Mutating an antibody against a PqqD family protein

The target is a PqqD family protein from a Dermatophilaceae bacterium: MTDPVVTATEVADALVGDDGAVVLVVSGGQHHVLRLSLLGQAIREIAATGVPMSRLTDELVGRFGGAGADPAADVVALVNQLESAGLVRVDG

The starting binder is an antibody Fv: VH: QVQLVESGGGVVQPGRSLRLSCAASGFPFSFYEMHWVRQAPGKGLEWVALISYDGSKKYYSDSVKGRFTISRDNSKNTLYLQLKSLRPDDTAVYYCVGDGINSAVVEGFHWGQGTLVTVSS VL: DIQMTQSPSSLSASIGDRVTITCRASRHISNRLNWYQHKPGRAPKLLIYEASSLQAGVPSRFSGSGSGTDFTFTISSLQPEDFATYYCQQDYDLPLAFGGGTKVDIK

This is the structural model for those sequences.
């Protein structure tokens, strides 16, 4: 049983607002402007210095609700969205 | 794969009630805001209602406010729309819609195939 | 409430033509504008979100531009499968609002 650590990656620039964030990511020598939801922003804030996936799950459920059938799987899916965009890394 | 499957449509008389359901899978439903959107025959698309991820906030178009109730059961990954005091102009295909703005990286909306409600005497 | 004025309401075009559809919001909506393709008997299909971002799997002949109140959707070279009704939709504020639609017929 593993509990991987989710860590927010550094971005080239960010504008954080009440509705989420706009971030500038440099990948492969290209600039990408990405829009994060409140949820995506919250994940990156919680994971700023690294957070175990299990703790991230507890915090997101407590903060946003999400008493679904499988909260852990839901949080993994959200983390995967961010990881695919280069906005977090997952170590573990 | 994201799936949204609506059910509960049918033919009813004016003044009657129906309950629509939408079974969701393939995405983290309990974190998403959800909408209902409808299209009357030969007409454009009309937004009907929105519910927050935890069900604490609900918003309605003026055309249905006071008659329709949106709800959700996150333990069953199911969205609902209770249609009361139905009128002939509520006749439409009703779509369940997942709001991609609440994905972690903002994306577009996810749509079901719709369920037909016909209100006629 | 935000009104979305879409034009034209219909058009006819030949395969290979460039098709342009416009959408105007009654108030500033930033880039919060989506474009859909809708064929009879099918769910609406999202093509463009946030004014200009192409949805995954959508052909590159579809594009969008604009911000604020004036938005444009373009099909650079019309294909037989593109005849449909196209809708703009704002998601800046509630109630969400759709344009009246543009029916694109192949000449």
């Amino acid at each position: 049983m593993t509990d991987p650590v989710v860590t927010a990656t550094e971005v080239a620039d960010a504008l954080v607002g009440d509705d989420g964030a706009v971030v500038l990511v440099v990948s492969g020598g290209q600039h990408h402007v990405l829009r994060l939801s409140l949820l995506g922003q919250a994940i990156r804030e919680i994971a700023a210095t690294g957070v175990p996936m299990s703790r991230l799950t507890d915090e997101l459920v407590g903060r946003f609700g999400g008493a679904g059938a499988d909260p852990a799987a839901d949080v993994v899916a959200l983390v995967n969205q961010l990881e695919s965009a280069g906005l977090v890394r997952v170590d573990g | 794969q994201v799936q949204l499957v609506e059910s509960g449509g049918g033919v009813v008389q004016p003044g009657r009630s129906l309950r629509l359901s939408c079974a969701a899978s393939g995405f983290p439903f309990s974190f998403y805001e959800m909408h209902w959107v409808r299209q009357a025959p030969g007409k454009g698309l009309e937004w009907v209602a929105l519910i927050s991820y935890d069900g604490s906030k609900k918003y309605y178009s003026d055309s249905v406010k006071g008659r329709f109730t949106i709800s959700r059961d996150n333990s069953k990954n199911t969205l609902y729309l209770q249609l009361k005091s139905l009128r002939p102009d509520d006749t439409a295909v009703y779509y369940c819609v997942g709001d991609g703005i609440n994905s972690a990286v903002v994306e577009g909306f996810h749509w079901g195939q719709g369920t037909l409600v016909t209100v006629s005497s | 409430d935000i009104q979305m004025t879409q034009s034209p309401s219909s058009l006819s075009a030949s395969i290979g033509d460039r098709v342009t559809i416009t959408c105007r919001a009654s108030r500033h909506i930033s880039n919060r504008l989506n474009w859909y393709q809708h064929k009879p008997g099918r769910a609406p299909k999202l093509l463009i979100y946030e004014a200009s971002s192409l949805q995954a799997g959508v052909p590159s002949r579809f594009s969008g531009s604009g911000s604020g109140t004036d938005f444009t959707f373009t099909i650079s070279s019309l294909q037989p499968e593109d005849f449909a009704t196209y809708y703009c939709q704002q998601d800046y504020d509630l109630p969400l609002a759709f344009g009246g639609g543009t029916k694109v017929d192949i000449k």

The site combines a target strand (R35 to S37), a helical surface including L39, L78, Q81 and L82, and the loop after F64. Numbering runs sequentially along each chain, and residues without a heavy-chain or light-chain label are the target's. All structures and binding outcomes here are computed predictions, not measurements. Each variant is built on and compared with the reference, the best design so far.

Q: A variant has heavy-chain S to A at position 30 and I to K at position 101. The serine packs against target G66 and hydrogen-bonds to D74, while the isoleucine grazes R35 and S37. Claim: it is a better predicted binder than the starting design. Agree or disagree?

A: Agree, it is predicted to bind better and becomes the reference. The alanine lightly touches G66 to G68 and D74, and the lysine grazes S37. These sparse contacts do not explain the gain.

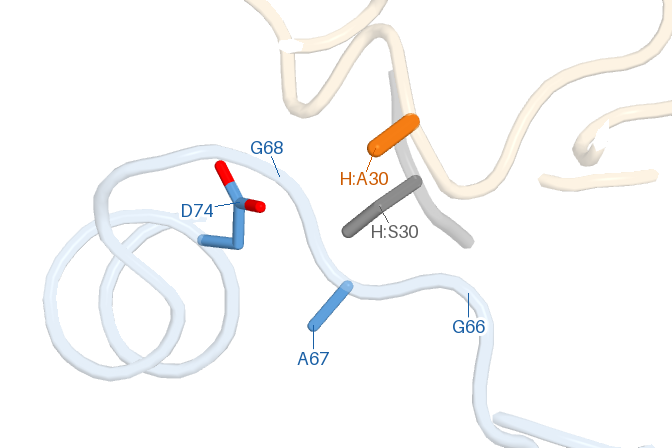
Heavy-chain S to A at position 30, with the old side chain gray, the new one orange, and target G66 to G68 and D74 blue. Dashes in these pictures mark polar contacts in a single prediction; a bond that most other predictions lack is treated as absent in the text.

Q: Heavy-chain F27 has no steady target contact. True or false: F to S at position 27 loosens predicted binding.

A: True, it is predicted to bind less tightly, so the reference stays. The serine makes no steady contact either, but contacts with Q81 rearrange. The phenylalanine may help shape its loop in this pose.

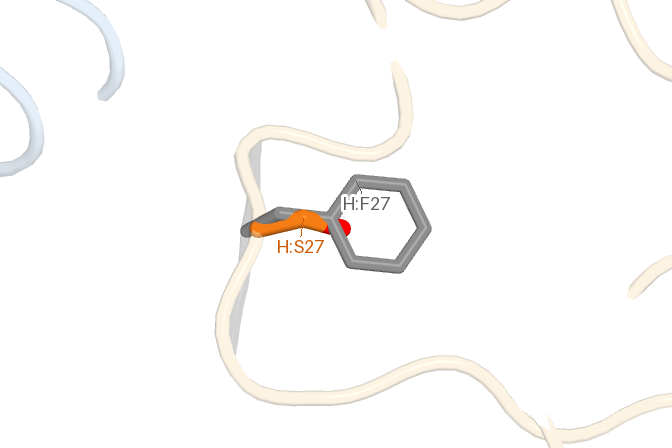
Heavy-chain F to S at position 27, with the old binder overlaid on the new pose and no target residue near enough to draw.

Q: Heavy-chain A30 grazes the target loop, heavy-chain A104 nestles against L78, Q81 and L82, and light-chain E50 packs against R35, forming a salt bridge. Would heavy-chain A to H at position 30 and A to S at position 104, with light-chain E to D at position 50, outcompete the reference?

A: No, it is expected to lose heavily. The histidine hydrogen-bonds to D74, the serine adds bonds to Q81 and the L78 backbone, and the aspartate keeps the salt bridge without the packing. Burying a hydroxyl among leucines may be costly, though no mutation is isolated.

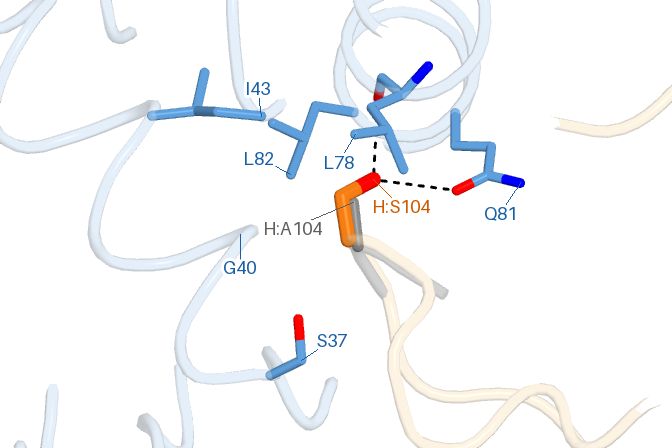
Heavy-chain A to S at position 104, with target S37, L78, Q81 and L82.

Q: Heavy-chain V105 rests against target L34 and L82. Is V to E at position 105 predicted to strengthen binding?

A: No, predicted binding is far weaker. The glutamate only brushes the strand, Q81 and A85. A charge probably suits this greasy patch poorly.

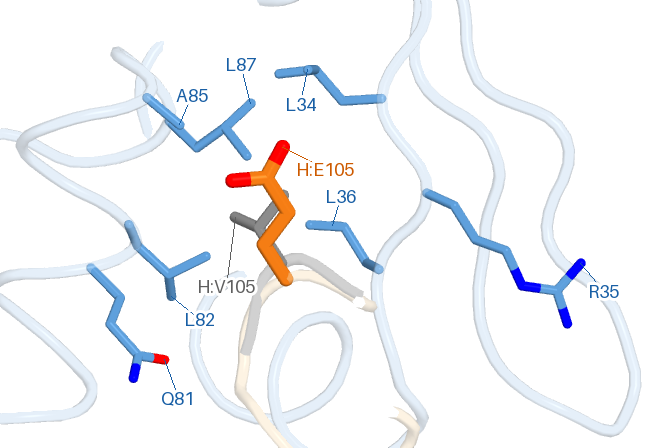
Heavy-chain V to E at position 105, with target L34, L36, Q81 and L82.

Q: A variant has heavy-chain Y to H at position 53, A to Y at position 104 and V to D at position 106. The old tyrosine hydrogen-bonds to the F64 backbone, while the alanine and valine pair backbones with S37 and R35. Claim: it binds better in the model. Agree or disagree?

A: Disagree; modelled binding is far worse, and no reliable pose emerges. Added bulk and charge may disrupt the strand pairing.

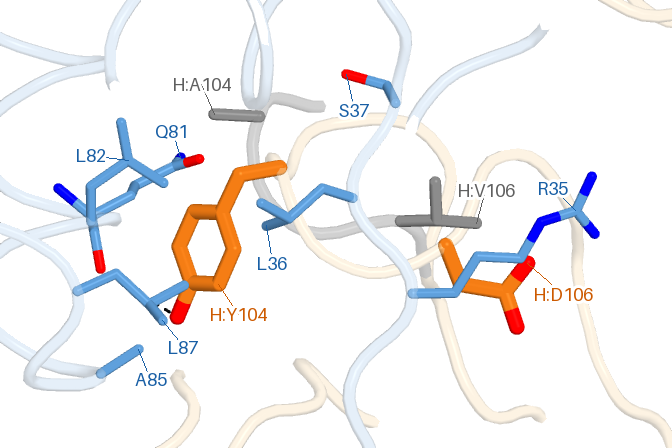
Heavy-chain A to Y at position 104 and V to D at position 106, with target R35 to S37, Q81 and L82.

Q: Heavy-chain F31 packs against L39, D74 and L78, while heavy-chain Y32 and Y53 hydrogen-bond to target Q81 and F64, respectively. True or false: combining F to Y at position 31, Y to F at position 32 and Y to M at position 53 loosens predicted binding.

A: False; predicted binding is roughly equal, and the reference stays. Both hydrogen bonds disappear, but the new tyrosine stays against L39 and bonds to the G65 backbone, perhaps compensating.

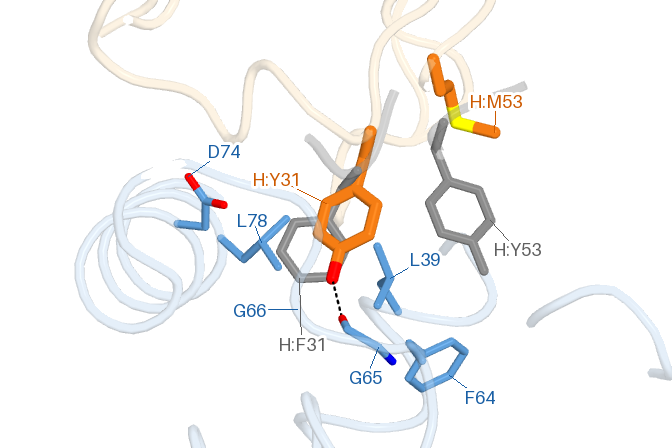
Heavy-chain F to Y at position 31 and Y to M at position 53, with target L39, F64 and G65.

Q: Heavy-chain P28 lies against D74, A77 and L78, heavy-chain Y53 bonds to F64, and heavy-chain A104 pairs with S37. Would P to S at position 28, Y to T at position 53 and A to K at position 104 together outcompete the reference?

A: No, the variant is predicted to lose badly, with no dependable pose. Lysine may not fit beside L78 and L82, although the other mutations could contribute.

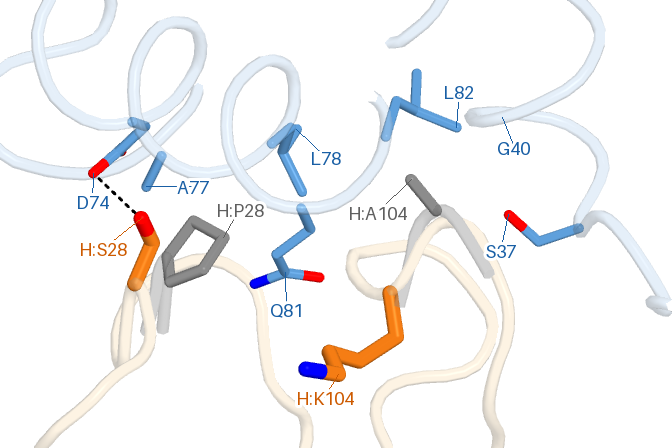
Heavy-chain A to K at position 104 and P to S at position 28, with target S37, D74, L78 and L82.

Q: A variant has heavy-chain F to S at position 27, P to Y at position 28 and Y to R at position 53. The phenylalanine lacks steady contacts, the proline meets D74, A77 and L78, and the old tyrosine bonds to F64. Is it predicted to bind more strongly?

A: Yes, predicted binding is stronger, and all three mutations enter the reference. Heavy-chain Y28 packs against L39, G65 and L78 and hydrogen-bonds to the G65 backbone. The serine grazes D74, and the arginine has no steady partner. In the framework, heavy-chain S75 now pairs backbones with A69, and heavy-chain N77 bonds to D74. Since the serine alone was unfavorable, the new tyrosine is a plausible driver, though the mutations may cooperate.

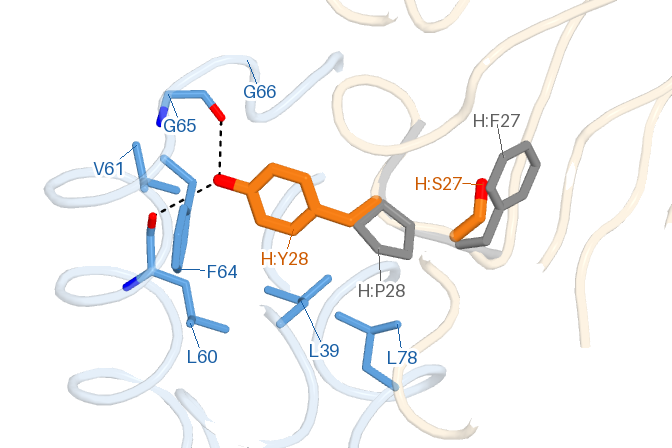
Heavy-chain P to Y at position 28 and F to S at position 27, with target L39, G65 and L78 and the old binder overlaid on the new pose.

Q: Heavy-chain S27 grazes D74, and heavy-chain E107 hydrogen-bonds to Q81. Claim: S to R at position 27 with E to Y at position 107 makes a better predicted binder. Agree or disagree?

A: Disagree; computed binding is much worse. Both side chains grow, but without a trustworthy pose the cause is unclear.

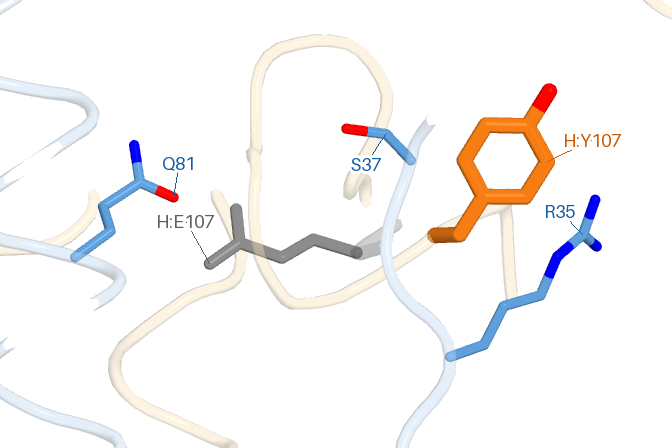
Heavy-chain E to Y at position 107, with target R35, S37 and Q81.

Q: Heavy-chain A104 and V106 pair with the target strand, and the alanine also sits against L78 and L82. True or false: A to F at position 104 with V to Y at position 106 loosens predicted binding.

A: True, it is predicted to bind far less tightly, and its pose is uncertain. The rings probably need more room than close backbone pairing allows.

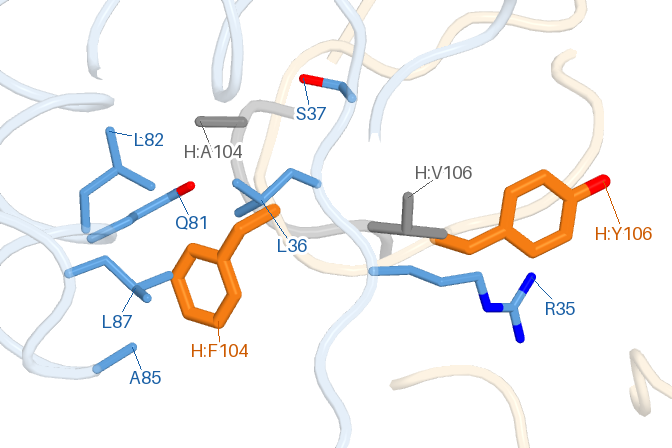
Heavy-chain A to F at position 104 and V to Y at position 106, with target R35 to S37 and L82.

Q: Heavy-chain Y28 contacts L39 and L78 and bonds to G65. Would Y to L at position 28 outcompete the reference?

A: No, it is expected to lose by a wide margin. Leucine packs only against A77, and the framework bonds to A69 and D74 vanish. This suggests that the tyrosine's ring and hydroxyl anchor the surrounding interface.

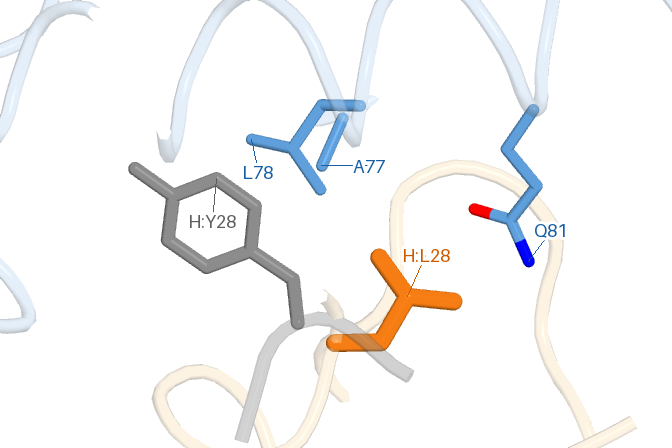
Heavy-chain Y to L at position 28, with target A77, L78 and Q81 and the old binder overlaid on the new pose.

Q: A variant has heavy-chain A to T at position 30, F to Y at position 31 and V to F at position 105. In the reference, the alanine meets G66, the phenylalanine L39 and F64, and the valine Q81. Is it predicted to bind more strongly?

A: No, modelled binding is far weaker. The new phenylalanine packs widely, including against L34, L36 and L82, but the threonine loses contact and the new tyrosine only skims L34. The pose shifts, and heavy-chain Y28 loses L39 and its G65 bond. The extra packing may come at that anchor's expense.

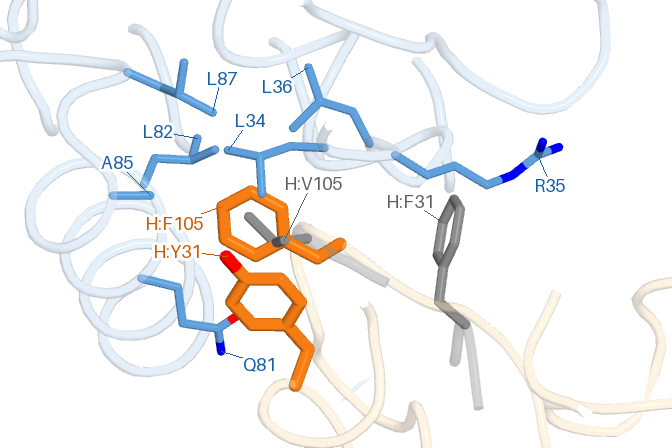
Heavy-chain V to F at position 105 and F to Y at position 31, with target L34, L36, L82 and L87.

Q: Heavy-chain N102 lightly touches S37 and L39. Claim: N to G at position 102 makes a better predicted binder. Agree or disagree?

A: Agree, it binds better in the model and becomes the reference. The contacts are unchanged and do not explain why. Glycine may let the loop bend with less strain.

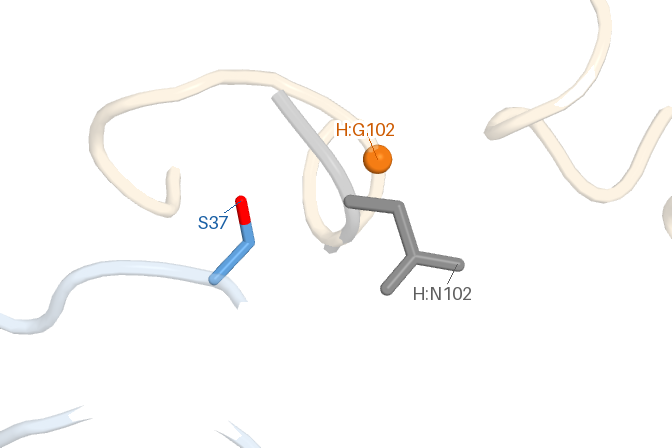
Heavy-chain N to G at position 102, with target S37.

Q: Heavy-chain S27 still grazes D74. True or false: S to R at position 27, alone, loosens predicted binding.

A: True, predicted binding is much looser. The arginine skims target H32 in a shifted pose that loses the bonds to G65 and A69. A long, charged side chain seems incompatible with the reference pose.

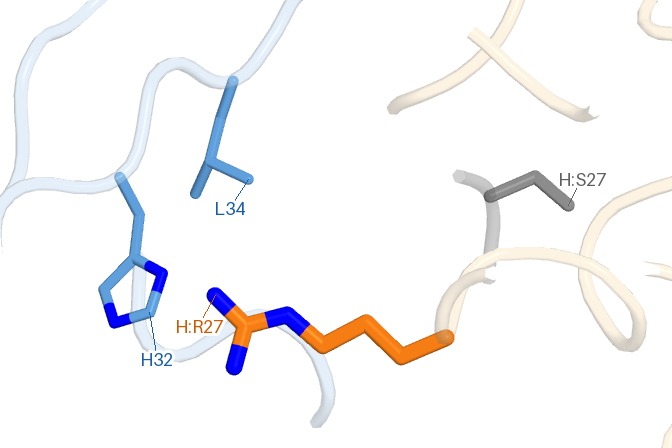
Heavy-chain S to R at position 27, with target H32 and L34 and the old binder overlaid on the new pose.

Q: Heavy-chain S103 hydrogen-bonds to S37 through its backbone. Would S to K at position 103 outcompete the reference?

A: No, it is predicted to fall far behind. Lysine keeps that bond and adds packing against Q81, so the contacts leave the loss unexplained.

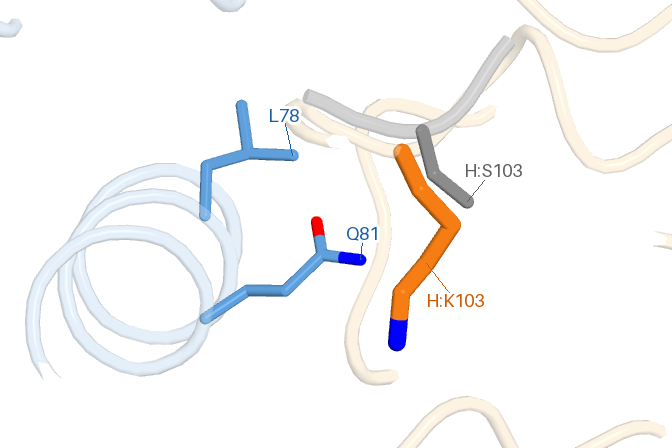
Heavy-chain S to K at position 103, with target L78 and Q81.

The best design overall is: VH: QVQLVESGGGVVQPGRSLRLSCAASGSYFAFYEMHWVRQAPGKGLEWVALISRDGSKKYYSDSVKGRFTISRDNSKNTLYLQLKSLRPDDTAVYYCVGDGKGSAVVEGFHWGQGTLVTVSS VL: DIQMTQSPSSLSASIGDRVTITCRASRHISNRLNWYQHKPGRAPKLLIYEASSLQAGVPSRFSGSGSGTDFTFTISSLQPEDFATYYCQQDYDLPLAFGGGTKVDIK

It carries heavy-chain S27, Y28, A30, R53, K101 and G102, and is predicted to bind far better than the start, with a confidently modelled interface.

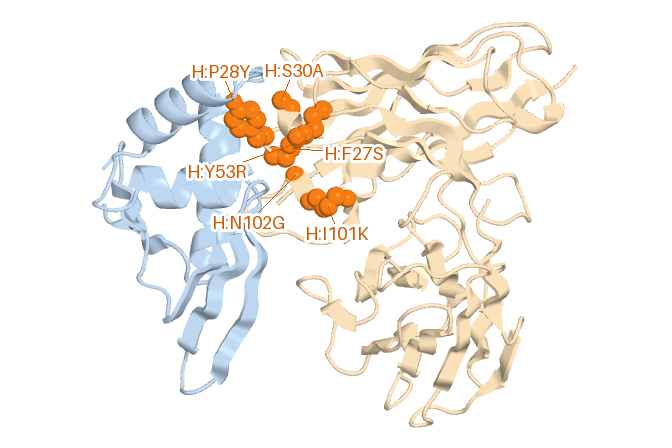
The final complex, with the target pale blue, the binder pale orange and side chains that differ from the start as orange spheres.

The predictions favor two anchors. One is heavy-chain 103 to 106, whose backbone bonds to target R35, S37 and Q81. It favors small side chains at 103 and 104, with alanine against L78 and L82, and valines at 105 and 106. Light-chain E50 adds a salt bridge to R35. The other anchor is heavy-chain Y28, packing against L39 and L78 and bonding to G65, supported by the heavy-chain F31 ring and framework bonds to A69 and D74.

The predictions also favor glycine at heavy-chain 102. They disfavor arginine at heavy-chain 27, leucine at heavy-chain 28, and variants that bring bulk or charge into heavy-chain 103 to 106, even when new contacts form.